# Tuning a minibinder against a Bacteroidales nuclear transport factor 2 family protein

The target is a nuclear transport factor 2 family protein from Bacteroidales.

Target sequence: MKRTFSLISAGVMMAIAVSSCCGTKTDGSTDSCTKTCDSTECNPTARCATPEEIAAIRIPLDMYVNAAMQGDSKVAEPAFAKGATISHAENDTLICAPIKELFAYYDVTGKQPASYEIADISVAEDVAMVRIESKFGDAEYSDMFTLVKDGSDWKIVAKAFHVK

Starting binder: GLDAESPAFQEALRRLRKAIRKYLEENPDISPPSFDPFLQRLFKGFFEWYARRHGLDINDPANQAIGQEVYQEIRQEMYRAKGWPPAQ

Co-folded model of the target and the binder:
Amino acid sequence: MKRTFSLISAGVMMAIAVSSCCGTKTDGSTDSCTKTCDSTECNPTARCATPEEIAAIRIPLDMYVNAAMQGDSKVAEPAFAKGATISHAENDTLICAPIKELFAYYDVTGKQPASYEIADISVAEDVAMVRIESKFGDAEYSDMFTLVKDGSDWKIVAKAFHVK
Amino acid sequence: GLDAESPAFQEALRRLRKAIRKYLEENPDISPPSFDPFLQRLFKGFFEWYARRHGLDINDPANQAIGQEVYQEIRQEMYRAKGWPPAQ
């Protein structure tokens, strides 16, 4: 009995995924519309990444995707900080792990098609947050990345994801 | 259903074992309480990926039973390789 586990806890989407937003209303109040901010709904003059910042941040994001297309975790390793983490919720339980678990997974699947689109990006000097919508083989994800500049290179320090 | 003897499944298992061995080499001080959650997550991801790629119903009890058997076989294999007491 103890040696048995379920392989099917896909535990994916919690239906209450309420939009959050960039506006705050008042102290101590939970607003039913804490406003969802996406690039089409937010004020375009808000702090947005420049074309140069976007291009620089695409470098580690491209490595992240290209590792899957090559089936080789070494392609992704330079994109991540040494102590980087990967996290998600499964069956309403938070799982936090070292980024090396992602690297193991690239090696398991081998070469597969992969792509991404940037859905949201915010940069403040040498720190950034990026959400992408990605596809790896037939699986689709929403990935949130936190990045920090290490010298001239952006490095991913945390990935959080949702399986679609 | 899942044909555990198929060349495709056997090749996928070779890749999985290689990835697990690499992880163990990179984490030489890992112990069973840390290894088991990693293996469970990696195997679950592997099995879901394989099933999707091959049009298998992941919810089919027959496929689940084969997956559980393969998981335990690999787990015990890695325990032996590390010199850990048999898994319970």

All structures and mutation outcomes here are computed predictions, not measurements.

## Helices 1 and 2

Problem: Binder Y23 rests against target K100, K44 meets target L7 and forms a salt bridge with E90, and loop residue I58 touches target I8. How does Y23→N + K44→Y + I58→K affect the predicted favourability of binding?

Solution: It goes down. N23 only grazes target K100, Y44 moves to target I16, and K58 has no steady partner. Losing the salt bridge and some packing probably contributes.

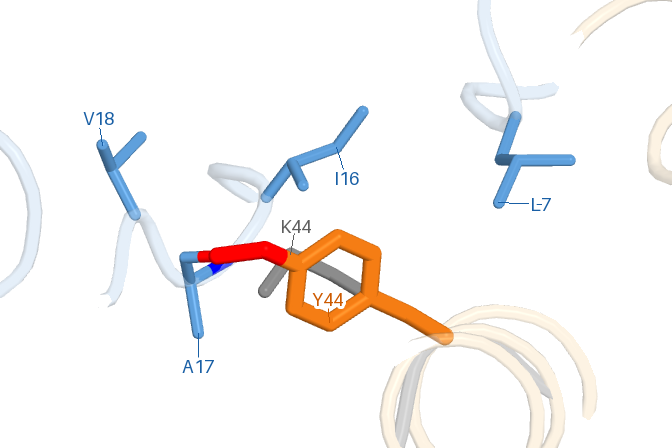
K44→Y with target L7, I16, A17 and V18, the old binder overlaid on the new pose (old side chain gray, new orange, target blue). In every panel, a dashed line is a polar contact in that particular model; only those that persist from model to model count as bonds in the text.

Problem: Binder K22 hydrogen-bonds to target S73 and pairs with D107, while E26 and E48 graze target K100 and A10. Is K22→P + E26→D + E48→N predicted to help or hurt?

Solution: It hurts badly. P22 loses both partners, and D26 and N48 make only glancing contacts. Proline may also disrupt helix 1.

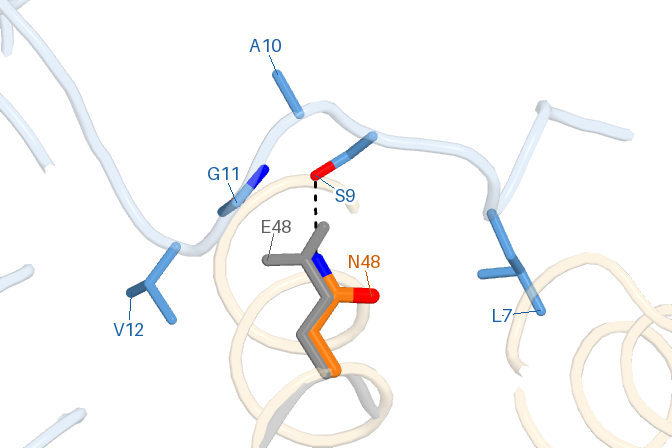
E48→N with target L7, S9, G11 and V12.

Problem: Binder R41 touches target I95 and pairs with E101, while L42 sits against target A104, Y105 and V108. In predicted binding, is R41→Q + L42→F + I58→T an improvement or a regression?

Solution: A large regression. The binder shifts, Q41 moves to target A10, and T58 loses target I8. F42 keeps leucine's partners, but its bulk or the missing salt bridge may be costly.

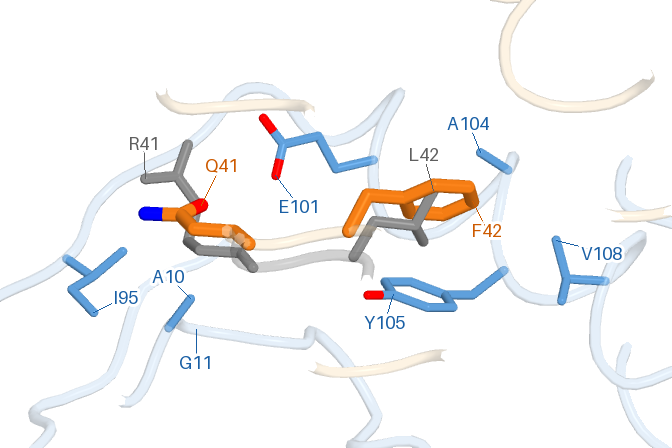
R41→Q + L42→F with target A10, I95, E101, A104, Y105 and V108.

Problem: Binder F38 lies against target E101 and A104, with K22 at target S73 and D107, and I58 at target I8. What does K22→M + F38→Y + I58→E do to modelled binding strength?

Solution: It falls sharply. The binder cannot be placed reliably, so contacts offer no explanation.

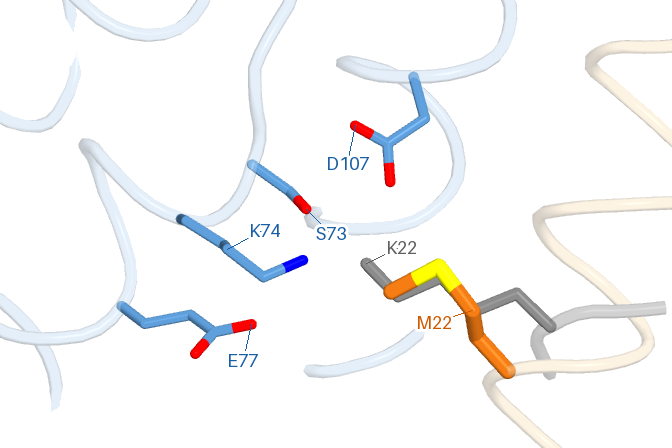
K22→M with target S73, K74, E77 and D107.

## Around target K100 to V108

Problem: Binder R15 hydrogen-bonds to the backbone of target D107 and V108, R41 pairs with target E101, and Q68, in helix 3, touches target T4. Is R15→Y + R41→H + Q68→Y expected to help or hurt?

Solution: It hurts. In a shifted pose, H41 touches target I95 and hydrogen-bonds to E101, but Y15 and Y68 merely brush the target. The lost backbone bonds are a plausible cause.

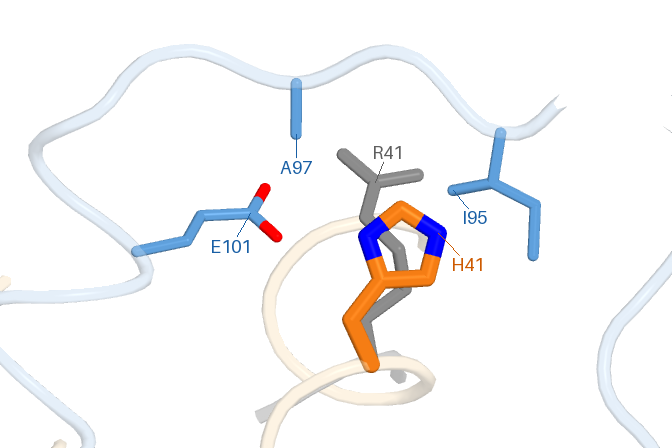
R41→H with target I95, A97 and E101.

Problem: Binder R15 holds the target backbone, F43 touches target F5, and terminal Q88 grazes target R3. Is R15→K + F43→E + Q88→M a predicted improvement or regression?

Solution: A regression. The binder moves, K15 loses the backbone bonds, and E43 and M88 find no lasting partner. Positive charge alone may not replace arginine's several hydrogen-bond donors, though losing F43 could matter too.

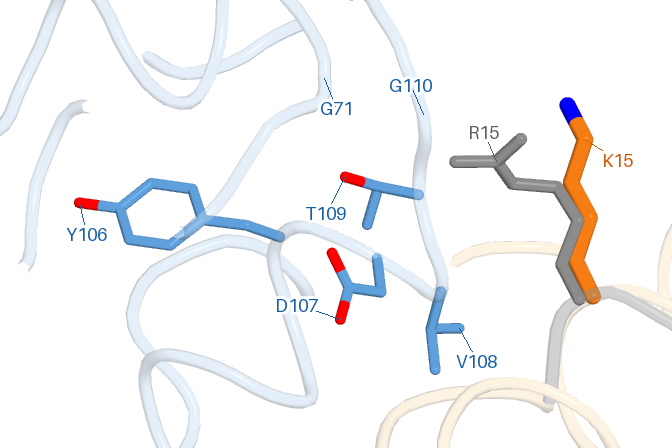
R15→K with target D107, V108 and their neighbours.

Problem: Binder I20 has no steady target contact, loop residue N27 grazes target K100, and R41 meets target I95 and E101. How does I20→T + N27→E + R41→H affect the computed favourability of binding?

Solution: It goes up, and this variant replaces the start as the best design so far. E27 forms a salt bridge with target K100, H41 rests on target I95 and hydrogen-bonds to E101, and binder K22 gains a bridge to target E77. The new charge pairs may explain the gain. H41 also appeared in a losing variant, so its own contribution is uncertain.

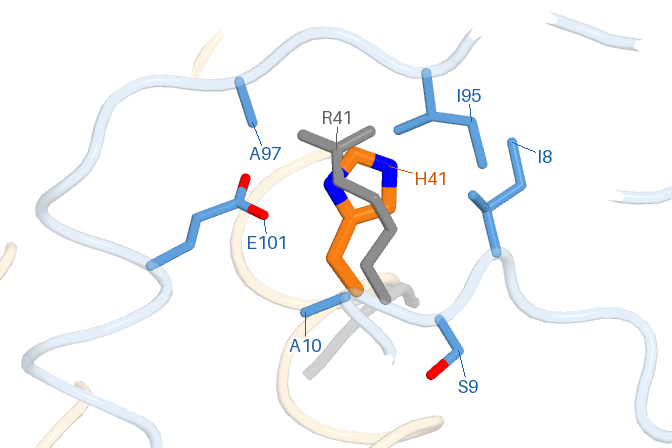
R41→H with target I95, A97, E101 and I8 to A10.

## Helix 2 and its neighbours

Problem: Binder H41 meets target I95 and E101, K44 touches target F5 and L7 while pairing with E90, and Q64 touches target F5. In modelled binding, is H41→M + K44→F + Q64→L an improvement or a regression over the best design so far?

Solution: A large regression. The pose shifts, with M41 against target I95, A97 and E101, F44 against target F5, and L64 against target L7. Nonpolar packing apparently cannot replace the bonds to the two target glutamates.

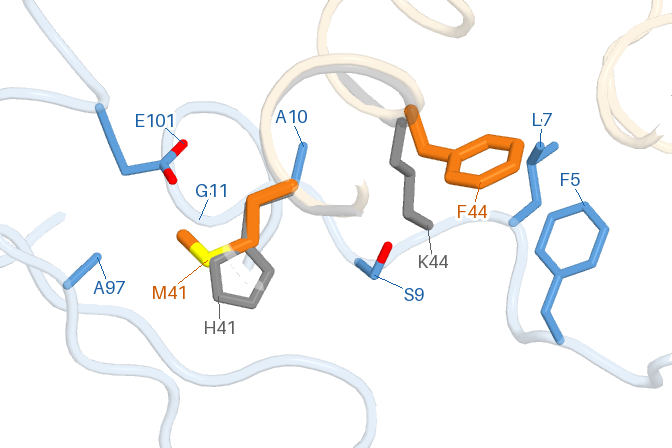
H41→M + K44→F with target F5, L7, A97 and E101.

Problem: Binder E27 pairs with target K100, P37 grazes target E101, and F38 covers target E101 and A104. Is E27→Q + P37→V + F38→Y predicted to help or hurt?

Solution: It hurts greatly. The binder shifts, Q27 loses the salt bridge, V37 has no steady contact, and Y38 leaves target A104. The lost charge may matter, and tyrosine's hydroxyl may fit poorly.

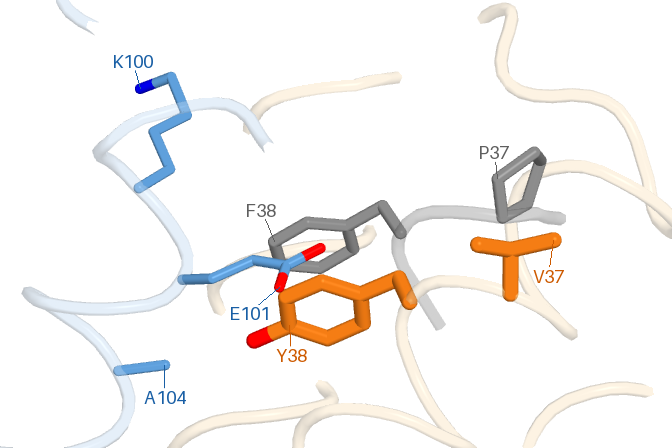
P37→V + F38→Y with target K100, E101 and A104.

Problem: Binder E27 and H41 bond to target K100 and E101, and Y71, in helix 3, touches target L7. How does E27→D + H41→W + Y71→I affect predicted affinity?

Solution: It drops steeply. In the altered pose, D27 keeps the salt bridge, W41 touches target E101 and Y105 without the hydrogen bond, and I71 disengages. This suggests trouble at binder position 41 or 71.

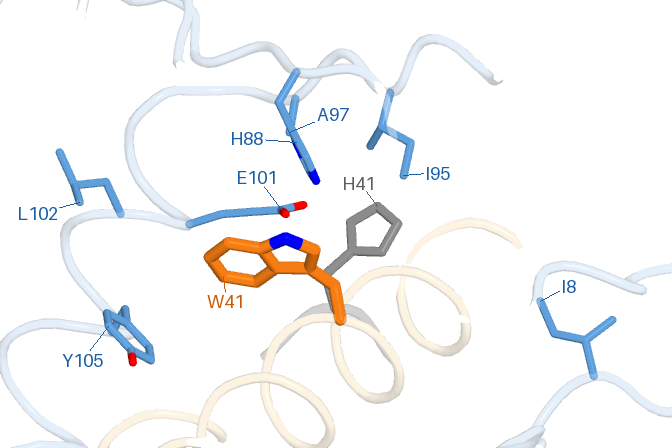
H41→W with target I95, E101 and Y105.

Problem: Binder E26 pairs with target K100. F43 and K44 both touch target F5 and L7, and K44 pairs with target E90. Is E26→L + F43→H + K44→D a computed improvement or regression?

Solution: A severe regression. None of the new residues keeps a steady contact. Lost packing and salt bridges probably contribute, and target E90 may repel D44.

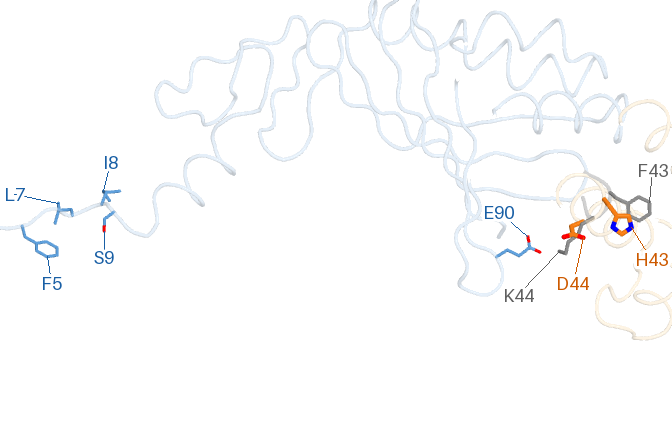
F43→H + K44→D with target F5, L7 and E90.

Problem: Binder E26 and H41 bond to target K100 and E101, while E48 has no regular partner. Is E26→A + H41→F + E48→Q expected to help or hurt?

Solution: It hurts considerably. The binder shifts, A26 loses its bridge, and Q48 skims target L7. F41 still touches target E101 but cannot hydrogen-bond, suggesting that a ring alone is insufficient.

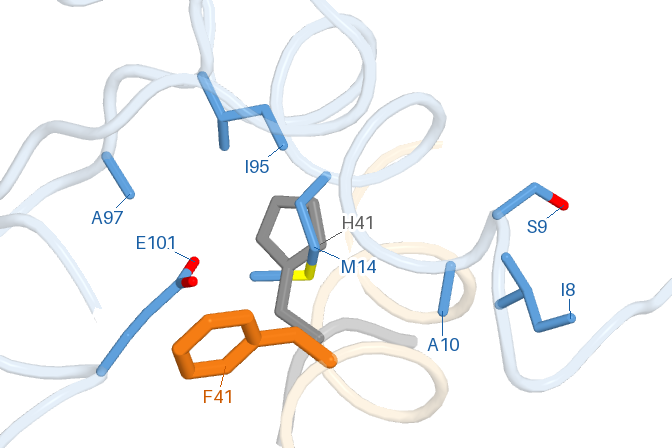
H41→F with target I95, A97 and E101.

## The charged edges

Problem: Binder K22 bonds to target S73, E77 and D107, Q40 touches target L7, and K44 pairs with target E90. What happens to the predicted favourability of binding with K22→L + Q40→E + K44→R?

Solution: It goes far down. The pose changes and L22 loses its partners, although E40 stays on target L7. R44 touches target F5 but misses E90, so preserving charge need not preserve a salt bridge. Either polar loss could be responsible.

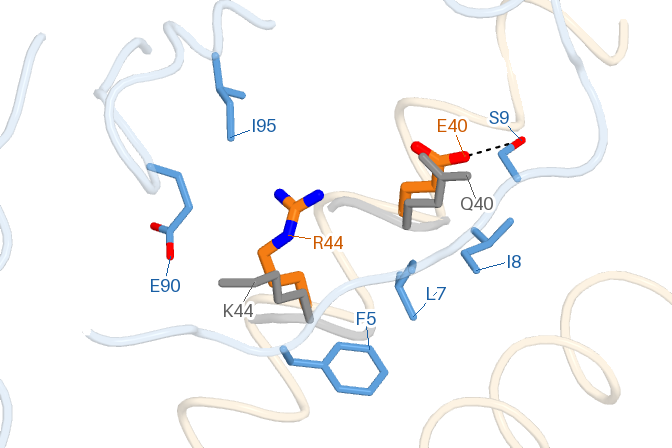
Q40→E + K44→R with target F5, L7 and E90.

Problem: Binder R14 has no steady target contact, Y23 leans on target K100, and P37 grazes target E101. In predicted binding, is R14→G + Y23→E + P37→T an improvement or a regression?

Solution: An improvement, and all three mutations carry forward. E23 keeps the packing against target K100 and adds a salt bridge, while G14 and T37 remain largely uninvolved. As the pose shifts, binder W49 gains a hydrogen bond to target Q112, but K22 and E26 lose their bridges to target E77 and K100. E23 is a plausible contributor, though no variant isolates it.

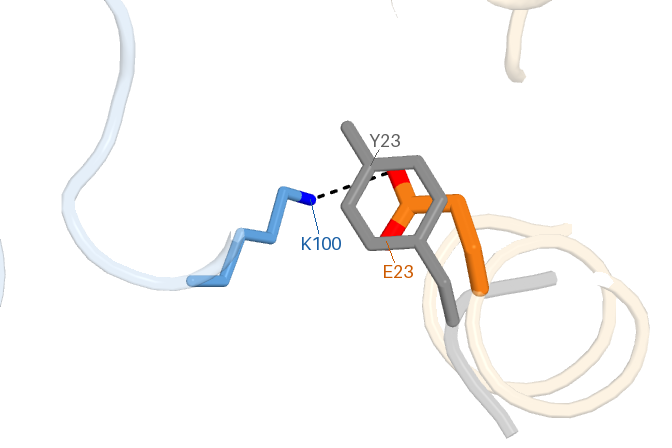
Y23→E with target K100.

Problem: Binder E27 pairs with target K100, F47 touches target L7, and R52 lies against target D138 and A139. Is E27→F + F47→Y + R52→Y modelled to help or hurt?

Solution: It hurts badly. F27 touches target K100 without a charge to pair with it, Y47 loses its contact, and Y52 only brushes target D138. These losses probably add up.

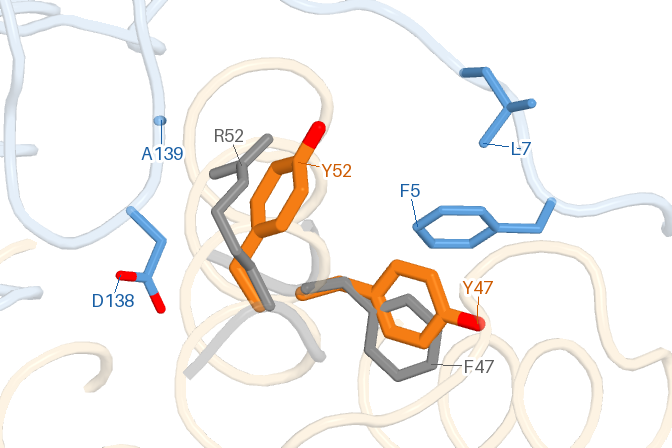
F47→Y + R52→Y with target F5, L7, D138 and A139.

## The whole interface

The overall best design carries R14→G + I20→T + Y23→E + N27→E + P37→T + R41→H. It is predicted to bind far better than the start, with a confidently modelled interface.

Final binder: GLDAESPAFQEALGRLRKATRKELEEEPDISPPSFDTFLQHLFKGFFEWYARRHGLDINDPANQAIGQEVYQEIRQEMYRAKGWPPAQ

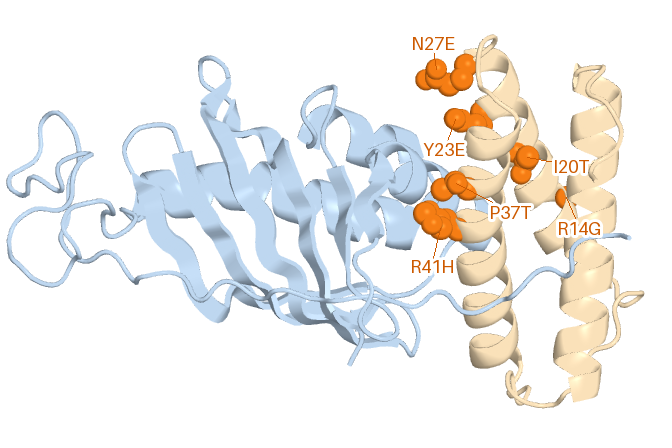
The final complex, with the target pale blue, the binder pale orange and the changed side chains as orange spheres.

Because mutations came in groups, preferences at single positions are inferences. The predictions favor glutamates at binder positions 23 and 27 for target K100, H41 for target E101, K44 for target E90, and R15 for the target backbone at V108.

They also favor keeping the hydrophobic contacts: binder L16, F38, L42, F46 and W49 along the target helix from E101 to T109, and binder F43 and F47 against target L7. Binder R52 extends the interface to target D138 and A139.

The predictions disfavor variants that remove the acid at binder position 27, put nonpolar side chains at 41 or polar ones at 43, add a hydroxyl to F38, or replace R15 or K44. Variants replacing binder K22 also fare poorly, although it is not among the final design's steady contacts.